An isoleucine stands out from one helix of the target, forming a hydrophobic patch with a nearby valine and leucine, while a glutamate and several serines and threonines supply polar surroundings. The target is a DUF2007 domain-containing protein from Micromonosporaceae, and the sequence used may be just one domain of it.

Target sequence: MSNQTVPVASVSSRTEADIVAGLLRSAGIDALVSADDAGGEIGSFQLEGVSVLVAPADEAEARQILADSTS

The binder is a helical minibinder of 90 residues.

Starting design: NKKRRRKERIKEFMNNIERLAEEMAGEYPDDDEIKEIVREFRRELNNEYRLFEPKIDKDDDEDDELKLRRALLKIARKWLRKIEEAIRQQ

Modelled complex:
């Protein structure tokens, strides 16, 4: 079973990540929320936050939906 | 048919984030400011959906759905910052 995913958002709270993931799911994109693998293995390199992950095939559409929220 | 399903998924998203906001407010039942933030959030979401709904019904183009999703996300992120700030002042 493949766990190939790509991050499309990184946010500071689990609640915000859940909202972002829910939005992507409303567009038919399977999205995952990950705090353990959000950008760092173990806390020594990372406490950046919570990542929202999608399958590589969905990356372009996910980024299109999220584009204006990044600036 | 597919358009109706997509509208239903947008409504599900709106219902889900409203429920999330109500759950957060439920942890502070004596805080009227937090309750008011959630009421304003619900009103703002519904107003935005009502603005876009006729455009989505008329247009087979997915561009209006994309614009609605972006607008709803902006509203949700704004609301989350407000309620987190109000919680911090507890």
């Amino acid at each position: 079973m493949s766990n190939q995913t790509v991050p499309v958002a990184s946010v500071s709270s689990r609640t915000e990540a859940d909202i972002v993931a829910g939005l992507l799911r409303s567009a038919g994109i399977d999205a995952l929320v990950s705090a353990d693998d959000a950008g760092g293995e173990i806390g020594s390199f990372q406490l950046e936050g919570v990542s929202v992950l999608v399958a590589p095939a969905d990356e372009a559409e996910a980024r299109q939906i999220l584009a204006d929220s990044t600036s | 048919n597919k358009k109706r399903r997509r509208k239903e998924r947008i409504k599900e998203f709106m219902n889900n984030i409203e429920r999330l906001a109500e759950e957060m407010a439920g942890e502070y039942p004596d805080d009227d400011e937090i309750k008011e933030i959630v009421r304003e959030f619900r009103r703002e979401l519904n107003n935005e959906y009502r603005l876009f709904e006729p455009k989505i019904d008329k247009d087979d183009d997915e561009d209006d759905e994309l614009k609605l999703r972006r607008a709803l996300l902006k509203i949700a992120r704004k609301w989350l910052r407000k309620i987190e700030e109000a919680i911090r002042q507890q």

Every structure and binding outcome here is computed, with no affinity measurement behind it. Each round makes one or more mutations in the binder and compares the result with the reference, the best design up to that point.

At the start, the binder's first helix lays Arg9, Phe13, Ile17 and Leu20 along the target helix, between Thr15 and Ser26. From the binder's third helix, Arg69, Leu73, Arg77 and Leu80 meet the same target helix, while Leu66 and Arg70 reach the target's C-terminal stretch.

Round 1 changes arginine 9 to valine, isoleucine 10 to asparagine and arginine 77 to glutamine. The variant is predicted to bind far more weakly. In the reference, Arg9 rests on the target's Ser26, and Arg77 forms a salt bridge with the target's Glu16 and a hydrogen bond to the backbone of Ser69. Ile10 has no lasting target contact, though it may support the binder's fold. The variant cannot be placed reliably on the target, and no one mutation can be blamed.

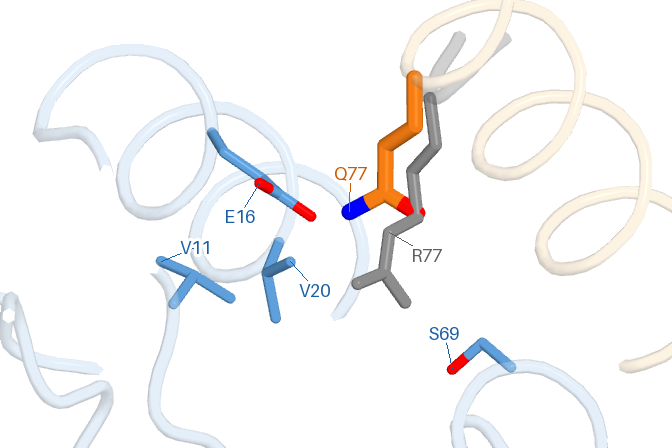
Arginine 77 to glutamine, with the variant laid onto the earlier pose near the target's Glu16 and Ser69; the old side chain is gray, the new one orange and the target's residues blue. Dashes in these pictures mark polar contacts in a single prediction; the discussion ignores those that don't recur across predictions.

Round 2 changes arginine 70 to lysine, and predicted binding is essentially unchanged. Lysine keeps the hydrogen bond to the backbone of the target's Gln64 and adds one to that of Ala67, while the binder's Arg77 loses its bond to the target's Ser69. Either long, positive side chain seems able to serve these backbone groups.

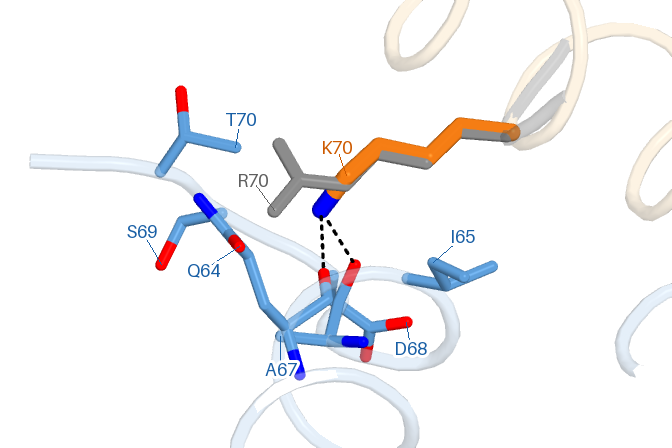
Arginine 70 to lysine, shown with the target's Gln64, Ala67 and neighbouring residues.

In round 3, leucine 66 to arginine sends computed binding sharply down. The leucine lies against the target's Gln64 and Ile65, whereas the arginine forms a salt bridge with Asp68. The binder's Arg70 and Arg77 also lose their hydrogen bonds to the target backbone. The new charge pair apparently fails to repay the lost packing and bonds, so the starting design remains the reference.

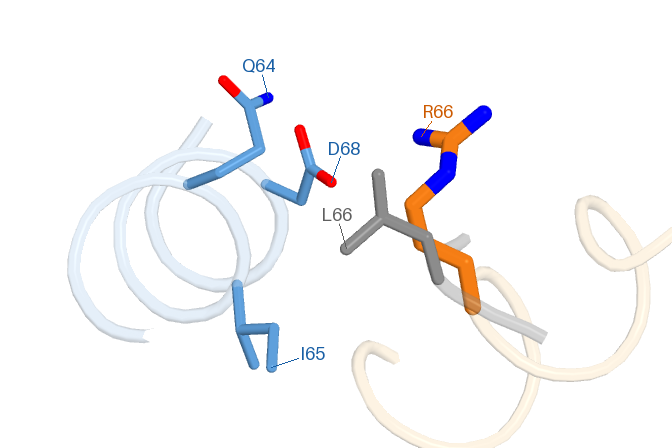
Leucine 66 to arginine, with the target's Gln64, Ile65 and Asp68.

Round 4 combines isoleucine 17 to leucine, leucine 66 to isoleucine and arginine 77 to glutamate. This design is predicted to bind worse. Leu17 still meets the target's Ile19, but Ile66 gives up the packing on Gln64 and Ile65 and only grazes Asp68. Glu77 puts a negative charge beside the target's Glu16, where there was a salt bridge. Repulsion is a plausible cost, though the binder's Arg69 also loses its hydrogen bonds to the target's Ser26.

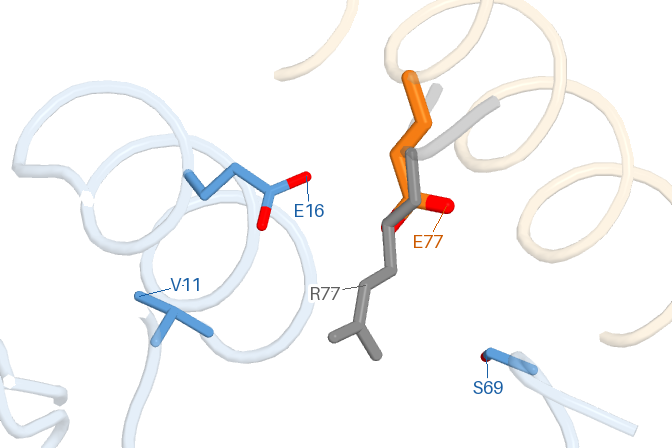
Arginine 77 to glutamate, with the target's Val11, Glu16 and Ser69.

Round 5 changes arginine 9 to isoleucine, arginine 69 to alanine and arginine 70 to glutamate. Predicted binding is greatly reduced, and no dependable pose emerges. All three arginines touch the target in the reference, with Arg69 lying across Leu23 and Ala27 and hydrogen bonding to Ser26. Removing them together may strip too much from this end of the interface, but their separate shares are unknown.

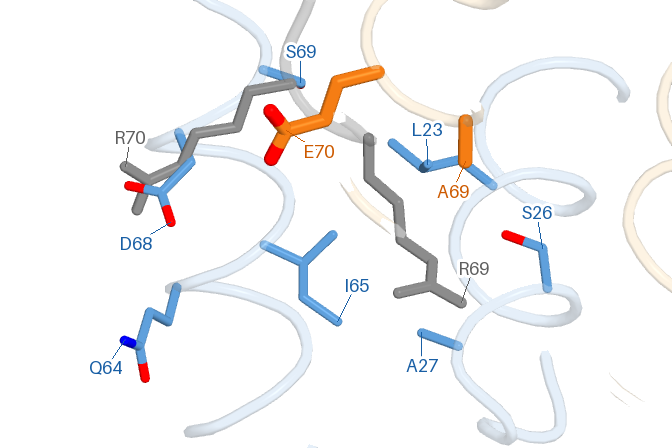
Arginine 69 to alanine and arginine 70 to glutamate, with target residues including Leu23, Ser26, Ala27 and Gln64.

Round 6 changes asparagine 1 to serine, glutamate 18 to isoleucine and leucine 73 to phenylalanine. The variant is predicted to bind more tightly and becomes the reference. Binder positions 1 and 18 have no steady hold on the target before or after. Leu73 reaches only the target's Leu23, while Phe73 spreads over Ile19, Val20, Leu23, Ser69 and Thr70. The broad ring is the likeliest source of the gain, as it spans the hydrophobic patch and the C-terminal stretch, although this round does not isolate it. Elsewhere in the binder, Met24 gains contact with the target's Thr15, and Leu66 comes away from the target's Gln64.

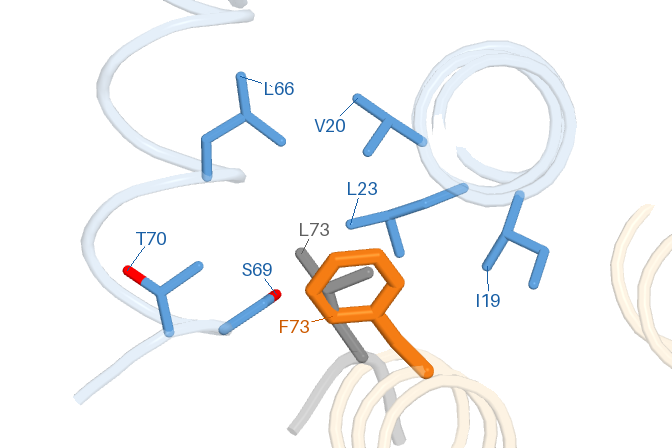
Leucine 73 to phenylalanine, with the target's Ile19, Val20, Leu23, Ser69 and Thr70.

Round 7 brings together arginine 69 to valine, phenylalanine 73 to isoleucine and alanine 76 to arginine. The result is far inferior by the score. Two large interface side chains shrink, and a long, charged one replaces the small alanine that sits against the target's Ile19. Lost packing and crowding are both possible, but the modelled complex is too uncertain to tell.

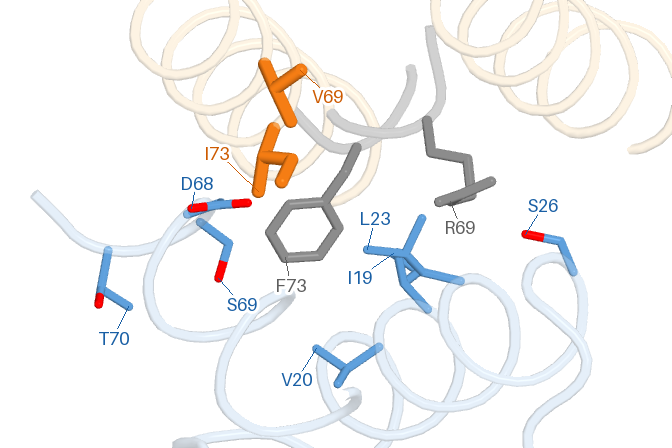
Phenylalanine 73 to isoleucine and arginine 69 to valine, with target residues including Ile19, Val20, Leu23 and Ser26.

Round 8 changes arginine 70 to histidine, leucine 80 to glutamate and glutamate 84 to isoleucine. Computed binding falls steeply. His70 hydrogen bonds to the target's Ser69, while Ile84 loses the bond that Glu84 makes to the target's Ser13. Glu80 picks up bonds to Ser13 and the backbone of Glu16, but it brings a carboxylate close to that glutamate's own charge, on a surface the leucine covers without any charge. This mismatch may outweigh the new bonds, though the other mutations could contribute.

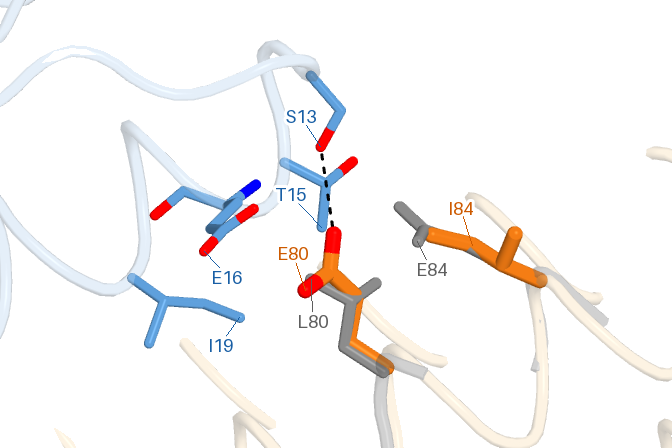
Leucine 80 to glutamate and glutamate 84 to isoleucine, with the target's Ser13, Thr15, Glu16 and Ile19.

Round 9 returns to leucine 66 to arginine, now in the design carrying Phe73. Predicted binding is improved, and the mutation is carried into a new reference. Arg66 again forms a salt bridge with the target's Asp68, and the binder's Arg70 gains a hydrogen bond to the backbone of the target's Ser71. The contrast with round 3 probably lies in what is given up: there the leucine is packed against the target, while here it has no steady contact to lose. The same mutation can have opposite effects in different backgrounds.

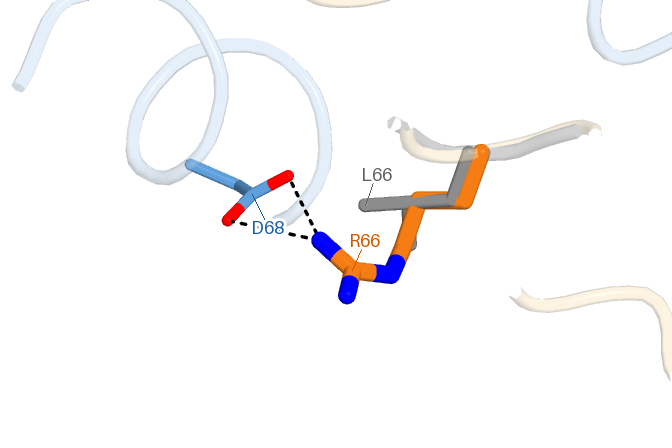
Leucine 66 to arginine, with the target's Asp68.

In round 10, phenylalanine 73 to valine is predicted to bind much more weakly. Of the surface the ring covers, valine reaches only the target's Leu23. The binder's Arg70 and Lys74 also lose their hydrogen bonds to the backbone of the target's Ser71. As a lone mutation, this shows that position 73 matters, and suggests that being hydrophobic is not enough without the size to span the patch.

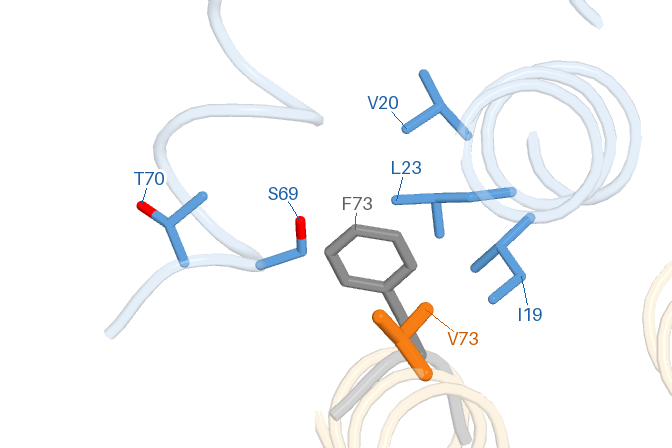
Phenylalanine 73 to valine, with the target's Ile19, Val20, Leu23, Ser69 and Thr70.

Round 11 changes methionine 24 to leucine and leaves computed binding about level. Methionine rests on the target's Thr15, which leucine only brushes. This contact at the edge of the site seems to count for little, and the reference keeps Met24.

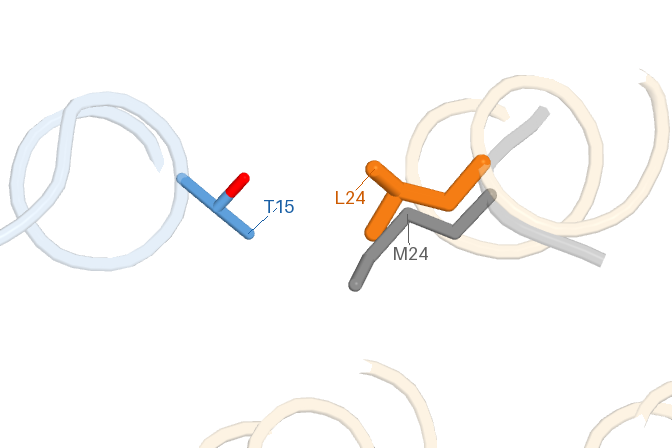
Methionine 24 to leucine, with the target's Thr15.

Round 12 repeats methionine 24 to leucine and adds glutamate 62 to leucine and arginine 69 to alanine. Predicted binding is reduced. Arg69 lies along the target's Ser26 and Ala27, whereas alanine scarcely reaches Leu23 and Ser26. The binder's Arg70 and Lys74 lose their bonds to the target backbone as well. Since Leu24 is neutral alone and position 62 makes no steady target contact, the alanine is the most likely cause.

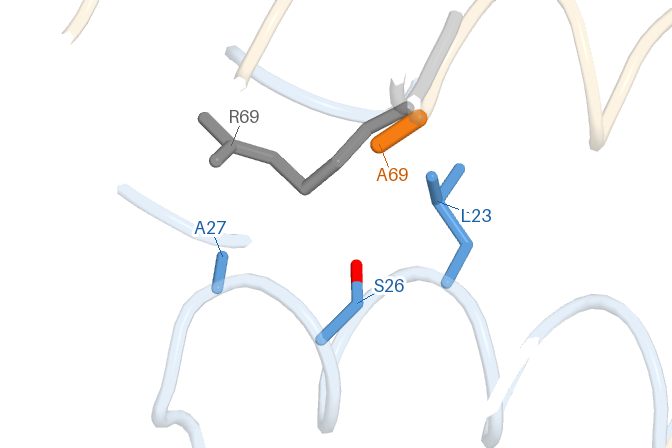
Arginine 69 to alanine, with the target's Leu23, Ser26 and Ala27.

In round 13, aspartate 61 to threonine makes no real difference to predicted binding. The position lies in a binder loop, and neither residue engages the target.

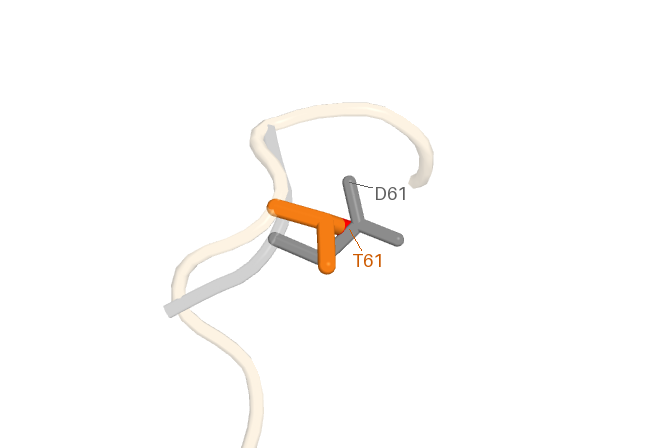
Aspartate 61 to threonine, with no target residue close enough to draw.

Round 14 changes arginine 42 to lysine, and the variant is on a par with the reference by the score. The swap preserves a positive charge on the binder's second helix, clear of the interface.

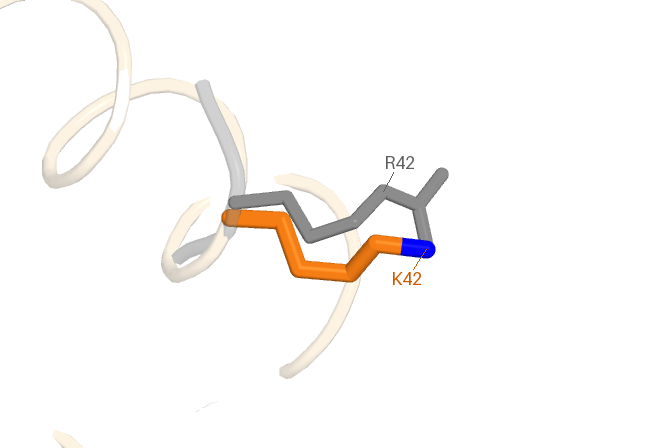
Arginine 42 to lysine, with no target residue near enough to appear.

Round 15 changes arginine 77 to methionine, which is predicted to bind about as well. The salt bridge with the target's Glu16 disappears, but methionine settles against Glu16 and Ile19, and the binder's Phe13 regains contact with the target's Ile19. Packing seems able to stand in for the charge pair, so that salt bridge is not essential here. The reference keeps Arg77.

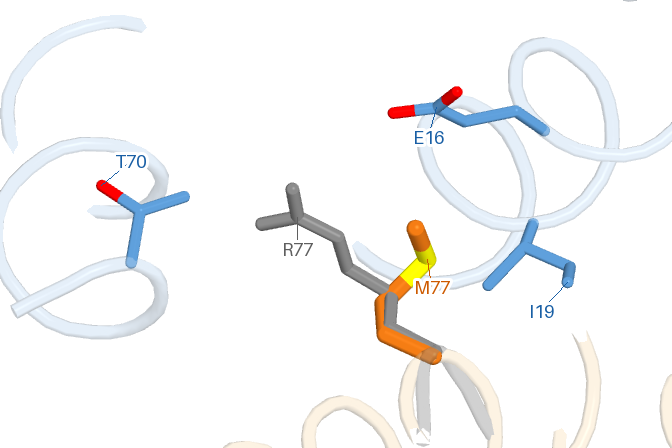
Arginine 77 to methionine, with the target's Glu16, Ile19 and Thr70.

Round 16 combines phenylalanine 13 to asparagine, phenylalanine 73 to leucine and arginine 77 to histidine. The design is predicted to bind far worse. Asn13 still touches the target's Gly22 and Ser26 but leaves Leu23, and Leu73 keeps only the target's Ser69. His77 makes a hydrogen bond to the target's Glu16 in place of the salt bridge. Losing both rings from the hydrophobic patch is the probable cost, consistent with round 10, though the mutations cannot be weighed separately.

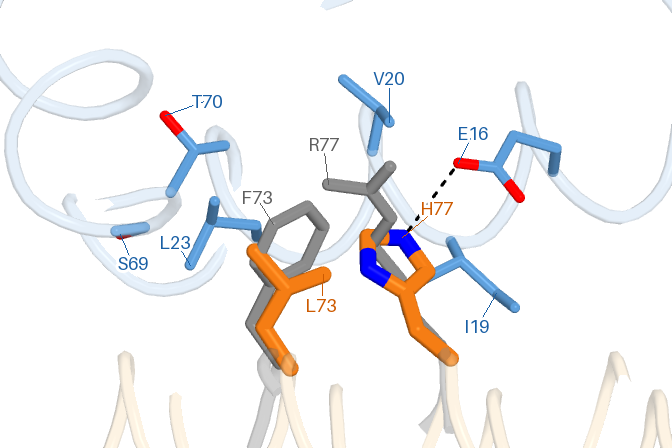
Phenylalanine 73 to leucine and arginine 77 to histidine, with target residues including Glu16, Ile19, Val20, Leu23 and Ser69.

In round 17, arginine 69 to valine takes computed binding down. Valine makes only glancing contact with the target's Leu23 and Ser26, where arginine extends over Ser26 and Ala27, and the binder's Arg70 loses its bond to the target's Ser71. Arg69 has no salt bridge in the reference, so its value may lie in its reach, which would also fit the alanine variants.

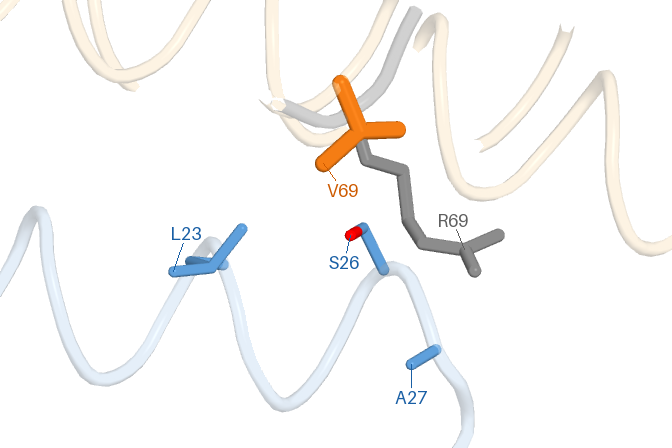
Arginine 69 to valine, with the target's Leu23, Ser26 and Ala27.

The best design overall is the one from round 9. It carries asparagine 1 to serine, glutamate 18 to isoleucine, leucine 66 to arginine and leucine 73 to phenylalanine. It is predicted to bind far better than the starting design, and its interface is modelled with confidence.

Final design: SKKRRRKERIKEFMNNIIRLAEEMAGEYPDDDEIKEIVREFRRELNNEYRLFEPKIDKDDDEDDERKLRRALFKIARKWLRKIEEAIRQQ

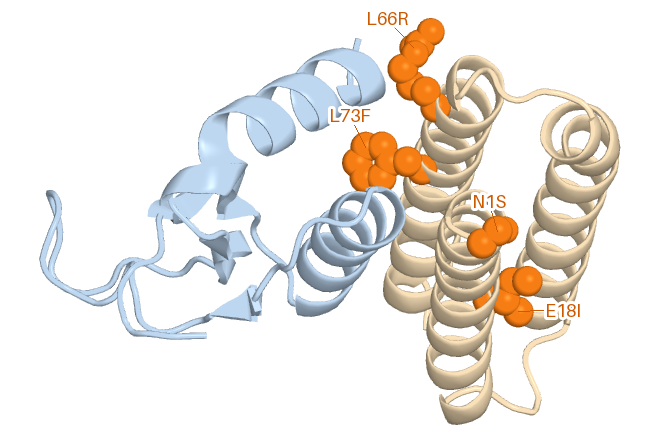
The whole final complex, with the target pale blue, the binder pale orange and the side chains that differ from the start as orange spheres.

The predictions favor a binder that covers the target's Ile19, Val20 and Leu23 with a large aromatic side chain at position 73. Around it, the binder's Phe13, Ala76 and Leu80 complete the hydrophobic face, though none is tested alone. Binder position 69 is best served by a long side chain that reaches the target's Ser26 and Ala27. Arginine at binder position 66 is favored for pairing with the target's Asp68, but only in the background where leucine there has lost its packing. The binder's Arg70 and Lys74 hydrogen bond to the target's C-terminal backbone, and lysine does as well at position 70 in the starting design. Position 77, facing the target's Glu16, accepts arginine or methionine.

The predictions argue against smaller side chains at binder positions 69 and 73. Less firmly, since the evidence comes from combined mutations, they also disfavor acidic residues at positions 77 and 80, next to the target's Glu16.